# A nanobody against a DUF433 protein from candidate division MSBL1

This site on the DUF433 domain-containing protein posed a mixed chemical problem: aromatic side chains lay among charged and polar ones along a helix, with loops nearby. A binder had to cover the rings while accommodating their polar neighbours.

Target sequence: MSETVKEAKIVKDEKMGGAARLEGTRVRVMDIVKKYEILGYSAEEISQAFGVSVKDVFDALSYYQDHREEVRSEIREQRDFVEKYRSSAET

Starting nanobody: QVQLQESGGGLVQAGGSLRLSCAASGRKSSRIGMGWFRQAPGTEREFVAAILWRYGDLYYADSVKGRFTISIDKAKNTVYLQMNSLKPEDTAVYYCAALIRLSSGSFERYWGQGTQVTVSS

The two are predicted to dock like this:
């Protein structure tokens, strides 16, 4: 019999615009995912960079595996903003 | 669609401080981010600072990092630019700008009327 596992250390509230984050921190799941998937950092390097435990990093990555569309849309919104807001001074 | 109203400009001595405000009205749910550009006479409008509205990520031009701070008050639909350690080179018309995602999926930037900032030596 498998046990039901909830995302115990991941919270979503109004403080971070609804972005999933590690409870008690300002570290978002999308912040961890960007370092892991895009920048190729190890869980230990991410733990040191954000001042969170390695377990917290894996909890965030586990959340991401179950919530890929949610987290990827957050990353896309950030990327789109950077690309579109700063591009041209004419508009 | 979106109307932006700047305030807080004026004349200040070098080394001084000013705080700009930009109140937004109109469409809220499609707003991606807001911030500031500036334009001195005879130059192109340049990026100064911006904030990603929902998540709060901050962006600054290199020329203002460490001196300017952008912030928001979501309840008032207002973005602020705190400008410290002002230099004569900061003299410009400062424009508030908002990035909006249209229903088509494309993006559009909306501009305020601008507020003059003059820094005397």
């Amino acid at each position: 019999m498998s046990e039901t596992v909830k995302e115990a250390k991941i919270v979503k509230d109004e403080k971070m615009g609804g972005a999933a984050r590690l409870e008690g921190t300002r570290v978002r799941v999308m912040d961890i995912v960007k370092k892991y998937e895009i920048l190729g950092y190890s869980a230990e390097e991410i733990s040191q960079a954000f001042g969170v435990s390695v377990k917290d990093v894996f909890d965030a990555l586990s959340y991401y595996q179950d919530h890929r569309e949610e987290v990827r849309s957050e990353i896309r919104e950030q990327r789109d903003f950077v690309e579109k807001y700063r591009s041209s001074a004419e508009t | 669609q979106v109307q932006l109203q700047e305030s807080g400009g004026g004349l200040v001595q070098a080394g001084g401080s000013l705080r700009l405000s930009c109140a937004a009205s109109g469409r809220k749910s499609s707003r991606i981010g807001m911030g500031w550009f500036r334009q001195a006479p005879g130059t192109e409008r340049e990026f100064v600072a911006a904030i990603l509205w929902r998540y709060g990520d901050l962006y600054y031009a290199d020329s203002v990092k460490g001196r300017f701070t952008i912030s928001i008050d979501k309840a008032k639909n207002t973005v602020y630019l705190q400008m410290n350690s002002l230099k004569p080179e900061d003299t410009a018309v400062y424009y508030c700008a908002a990035l909006i995602r249209l229903s088509s999926g494309s993006f559009e930037r909306y501009w305020g009327q601008g507020t003059q900032v003059t820094v005397s030596s």

All structures and outcomes here were predicted by a structural model and, though plausible, have not been verified by experiment. Numbering is sequential along each chain, without an antibody scheme. Each round mutated the parent, the best nanobody so far, and mutations were carried forward only where stated.

## CDR2 and CDR3 along the target helix

Round 1 tried Y55R/L99Q. In CDR2, Y55 had rested against target G17, A19, E74 and E77, while L99 in CDR3 had covered target F81, K84 and Y85. Predicted affinity was far lower. The variant could not be placed reliably, perhaps because both positions needed less polar surfaces.

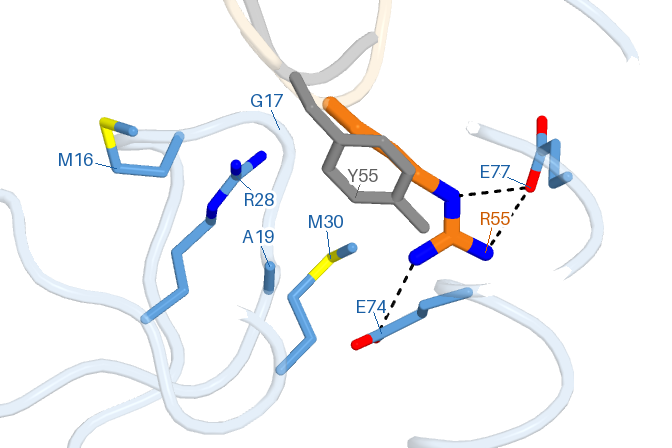
Y55R near target G17, A19, E74 and E77, with the old side chain gray, the new one orange and target residues blue. These views use one predicted model apiece and draw its polar contacts as dashes; a bond that most other predictions lack is treated as absent in the text.

Round 2, L52Y/Y55F, enlarged a CDR2 leucine touching target Q78 and F81 and removed the hydroxyl from Y55. Predicted affinity was about unchanged. Y52 hydrogen-bonded to target E77, while F55 left E77 and reached target M30, with no evident net benefit.

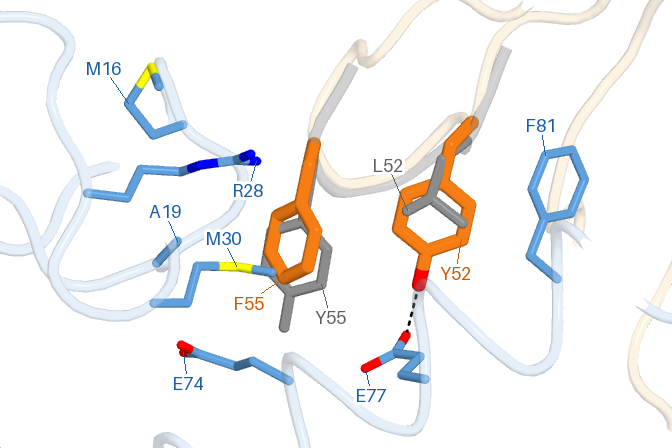
L52Y/Y55F near target M30, E74, E77 and F81.

In round 3, Y55N/R109E replaced the same tyrosine and a CDR3 arginine hydrogen-bonded to the backbone of target Y85. A large predicted loss followed. No dependable complex emerged; asparagine probably covered too little surface, and glutamate could not donate the arginine's bond.

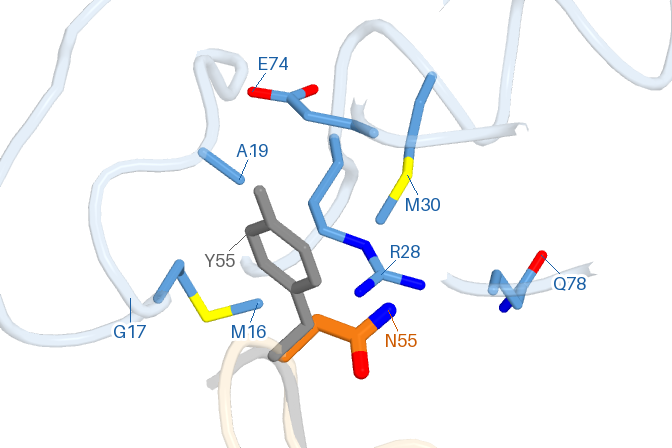
Y55N, overlaid on the parent's pose, near target G17, A19 and E74.

Round 4 introduced G33N/I51L/L99E. G33 in CDR1 had grazed target F81 and Y85, I51 in CDR2 had grazed F81, and L99 had lain against both rings. The set was predicted to impair binding severely. Its placement was uncertain, but burying a carboxylate against those rings was a plausible cost.

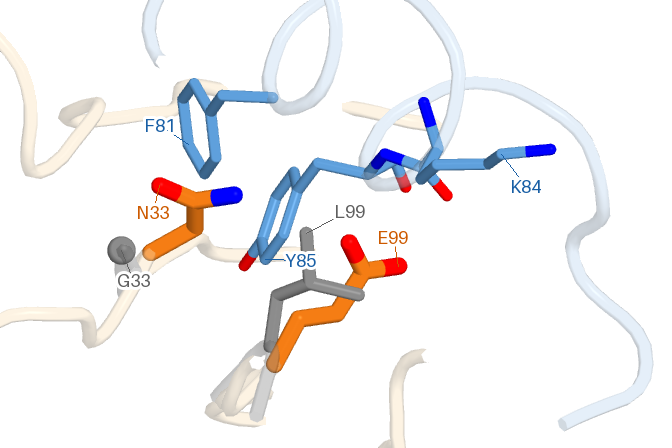
G33N/L99E, overlaid on the parent's pose, beside target F81, K84 and Y85.

Round 5, L52F/L99V, changed two leucines that both touched target F81. Predicted affinity was lower. F52 added target E77, V99 kept the leucine's partners, and binder R101 formed a salt bridge with E77, so the contacts did not explain the loss.

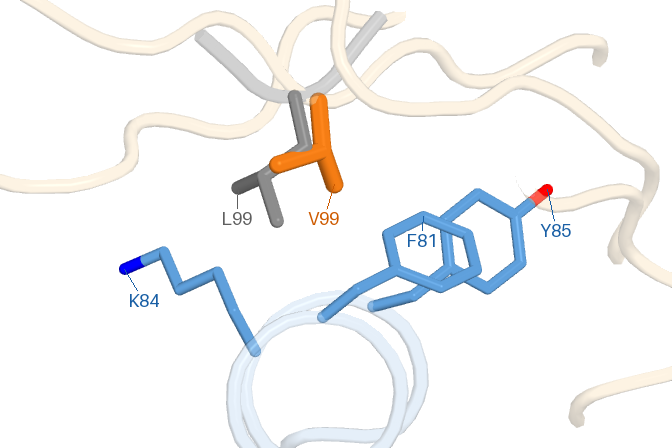
L99V beside target F81, K84 and Y85.

In round 6, R54L/L99I altered a CDR2 arginine lying against target G17 and the leucine over target F81 and Y85. The result was a predicted loss. L54 made a backbone hydrogen bond with G17 and I99 kept the same partners, but binder I32, A50 and Y59 lost their packing on F81. That may have outweighed contacts gained elsewhere.

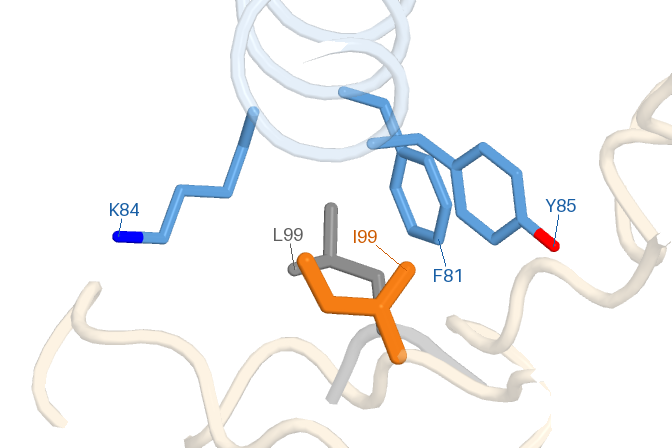
L99I beside target F81, K84 and Y85.

## The aromatic patch and its polar borders

Round 7 tested A50F/R109T. A50 in CDR2 had sat against target F81 and Y85, and R109 had bonded to the Y85 backbone. Predicted affinity fell sharply. The pose was unresolved; phenylalanine may have crowded the rings, and threonine may have been too short to reach.

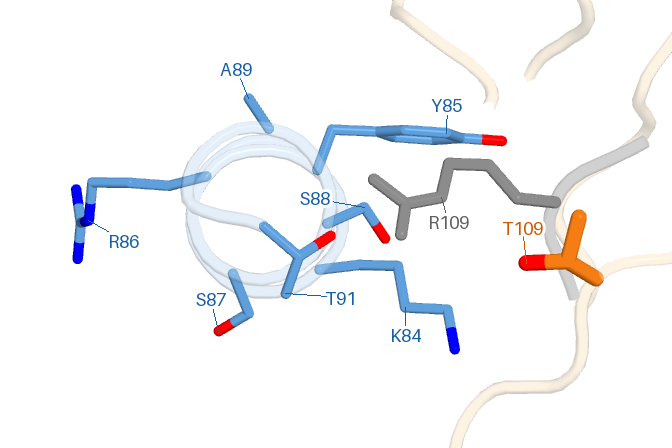
R109T near target K84, Y85 and S87.

Round 8, D57P/R109K, changed that arginine along with a CDR2 aspartate that had formed a salt bridge with target R28 and a hydrogen bond with target Q78. The pair was predicted to impair binding. No trustworthy pose resulted, possibly because proline could supply neither of the aspartate's interactions.

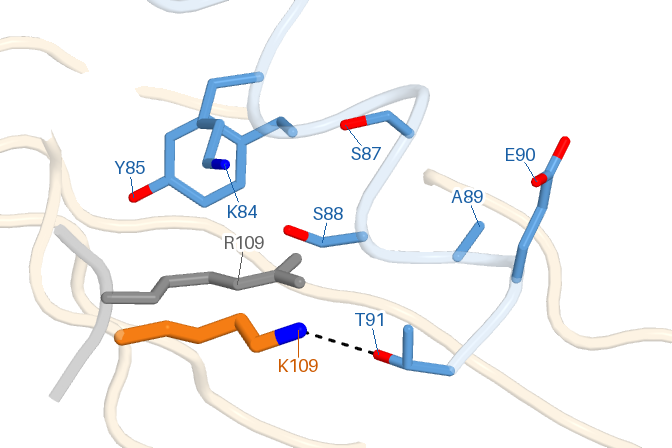
R109K near target K84, Y85 and S87.

Round 9 made L99I/F107T in CDR3, where both old residues had touched target K84 and F107 had also met target D80. Predicted affinity was lower. The new contacts were uncertain, though reshaping the leucine and removing the ring could have loosened packing around K84.

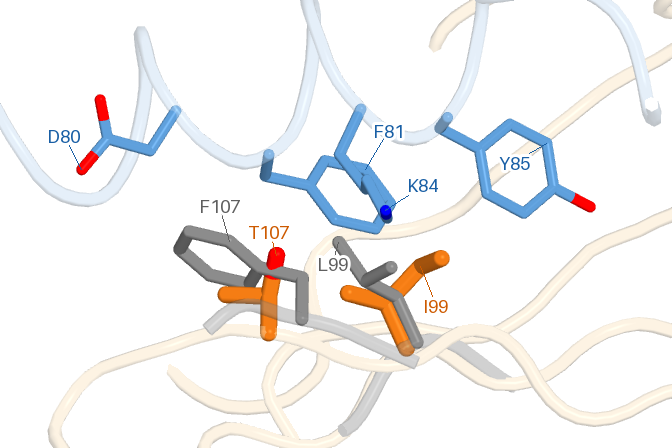
L99I/F107T beside target D80, F81, K84 and Y85.

In round 10, Y55N/D57S/Y59R changed CDR2 residues that had respectively met the target's G17 region, its R28 and Q78, and its F81 and V82. The predicted loss was large. No clear binding mode remained, plausibly because aromatic packing and a salt bridge were removed together.

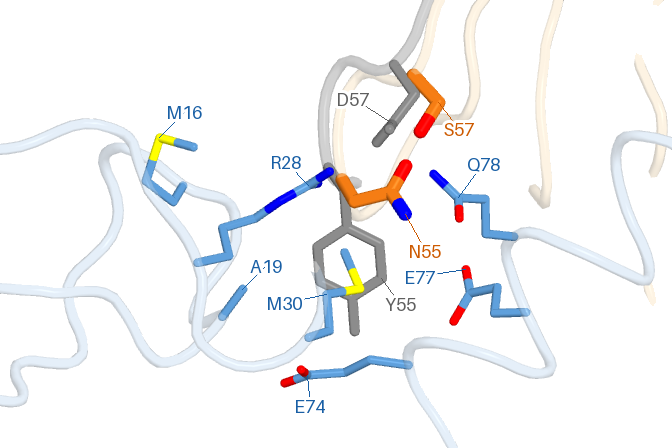
Y55N/D57S, overlaid on the parent's pose, near target A19, R28 and Q78.

Round 11 tried L52Q/R101K. L52 had contacted target Q78 and F81, whereas R101 in CDR3 had only brushed target E77 and D80. Predicted affinity stayed about level. Q52 still lay against F81 and K101 had no stable partner, suggesting that position 52 could tolerate an amide.

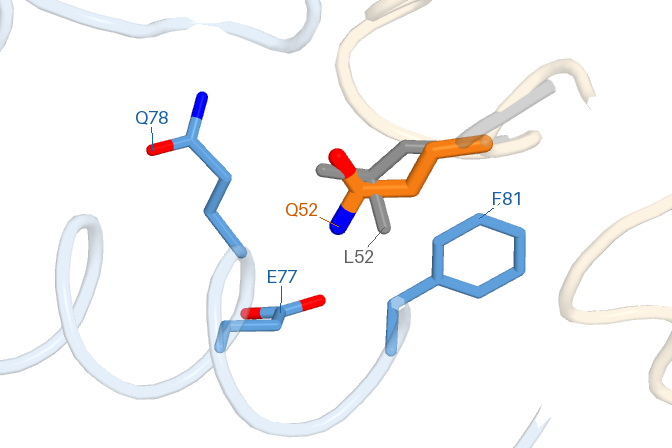
L52Q beside target E77, Q78 and F81.

Round 12, M34Y/F107H, replaced a CDR1 methionine at the fringe of target F81 and Y85 and the ring against target D80 and K84. Predicted affinity was much lower. The complex was poorly defined; tyrosine may have disturbed the nanobody's own packing, or histidine may have been too polar.

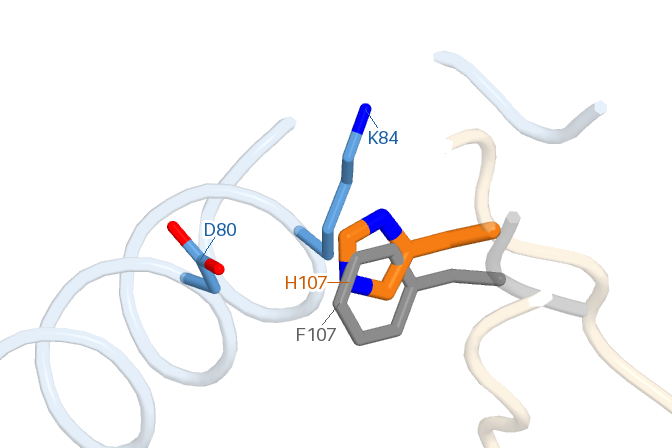
F107H beside target D80 and K84.

## From the target's G17 loop to the helix end

Round 13 combined L52Q/Y55F, at the leucine touching target Q78 and F81 and the tyrosine spanning target G17, A19, E74 and E77. This gave a predicted gain and became the parent. Q52 kept F81, and F55 added target M30 to the tyrosine's partners, perhaps favoring a less polar ring. Comparison with round 2 showed that glutamine suited position 52 better than tyrosine alongside F55, but neither mutation was tested alone.

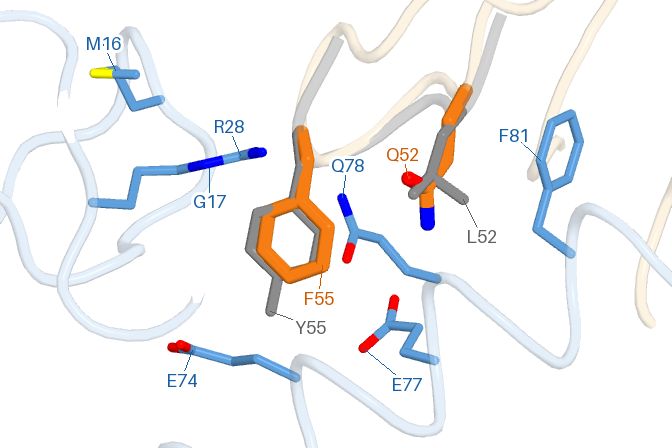
L52Q/Y55F near target G17, E74, E77 and F81.

In round 14, G33A/A97P altered the glycine skimming target F81 and Y85 and a CDR3 alanine whose backbone had hydrogen-bonded to Y85. It was predicted to impair binding greatly. A33 packed against both rings and P97 retained the bond, leaving the loss unexplained by contacts. Backbone strain was one possibility.

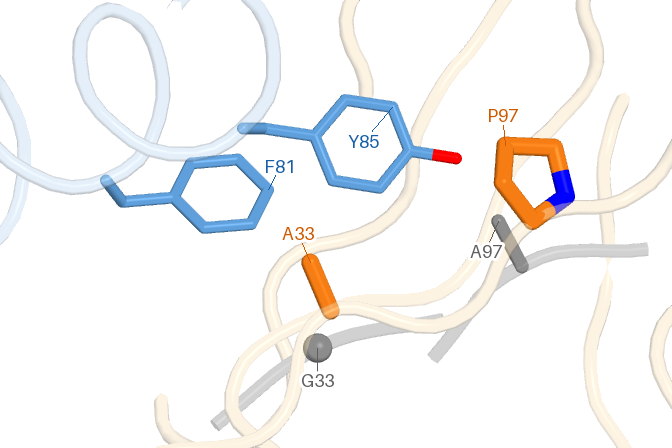
G33A/A97P beside target F81 and Y85.

Round 15 introduced F107Y/R109K. In this parent, F107 had touched target K84, while R109 had bonded to the backbones of target K84 and Y85 and leaned on Y85. Predicted affinity was higher, and both mutations were kept. Y107 stayed on K84, and K109 bonded to the backbones of target Y85 and S87, possibly fitting the helix end better. In hindsight, D57P was the likelier cause of the loss in round 8.

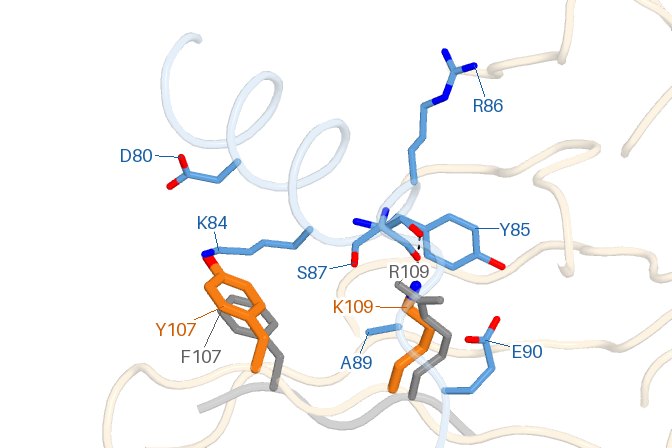
F107Y/R109K near target K84, Y85 and S87.

## CDR1 and CDR3 around target F81

Round 16 tested K28T/I32V/L102Y. I32 in CDR1 had packed against target F81; binder K28 in CDR1 and L102 in CDR3 had made no lasting contact. The set was predicted to improve binding and became the parent. V32 only grazed F81, and T28 and Y102 found no steady partners, so the contacts did not account for the gain.

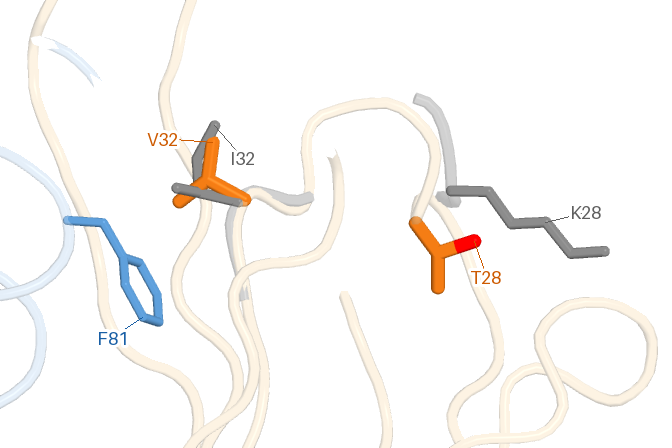
K28T/I32V shown with target F81.

Round 17 made G33R/L99I/K109G. G33 had bordered target F81 and Y85, L99 had covered both, and K109 had held Y85 by packing and a bond to its backbone. Predicted affinity was far lower. No reliable pose was found; arginine probably lacked room, and glycine had no side chain to replace the lysine's.

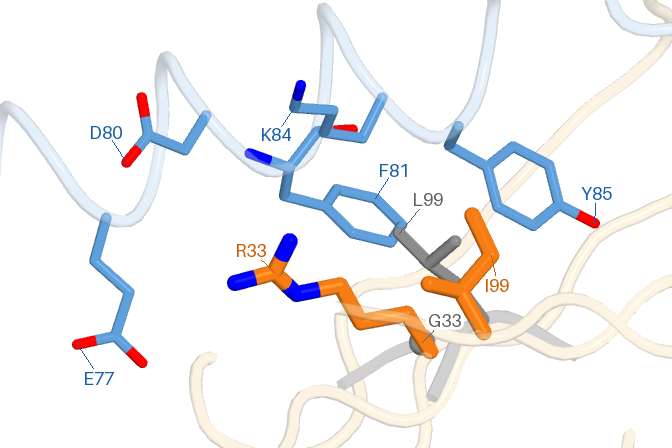
G33R/L99I, overlaid on the parent's pose, near target F81, K84 and Y85.

## The whole interface

The best design came from round 16 and carried K28T/I32V/L52Q/Y55F/L102Y/F107Y/R109K. Its predicted affinity was far higher than the starting nanobody's, and its interface was modelled with moderate confidence.

Final nanobody: QVQLQESGGGLVQAGGSLRLSCAASGRTSSRVGMGWFRQAPGTEREFVAAIQWRFGDLYYADSVKGRFTISIDKAKNTVYLQMNSLKPEDTAVYYCAALIRYSSGSYEKYWGQGTQVTVSS

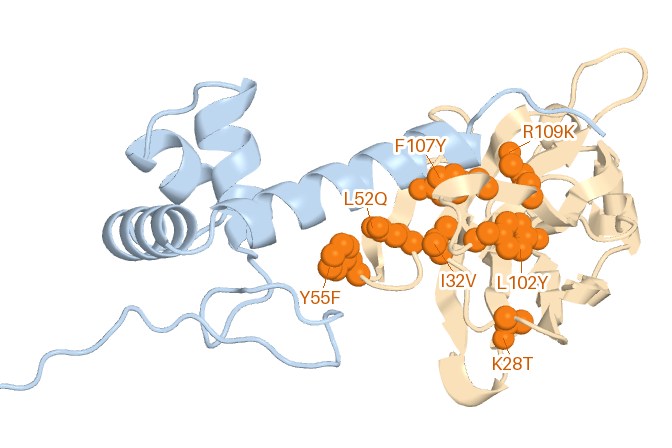
The final complex, with the target pale blue, the binder pale orange and side chains that differ from the start as orange spheres.

The predictions favored a close, largely nonpolar enclosure of target F81 and Y85 by binder F37, F47, A50, Y59 and L99, with the backbones of binder G35 and A97 hydrogen-bonding to Y85. Around it, they favored glutamine at 52 together with phenylalanine at 55, aspartate at 57 facing target R28, and tyrosine at 107 together with lysine at 109 near the helix end.

They disfavored designs that replaced L99, even conservatively, enlarged G33 or A50, put proline at 57 or 97, lost the six-membered ring at 55 or 107, or removed the positive charge at 109. Because mutations always came in groups, these preferences at single positions remained inferences.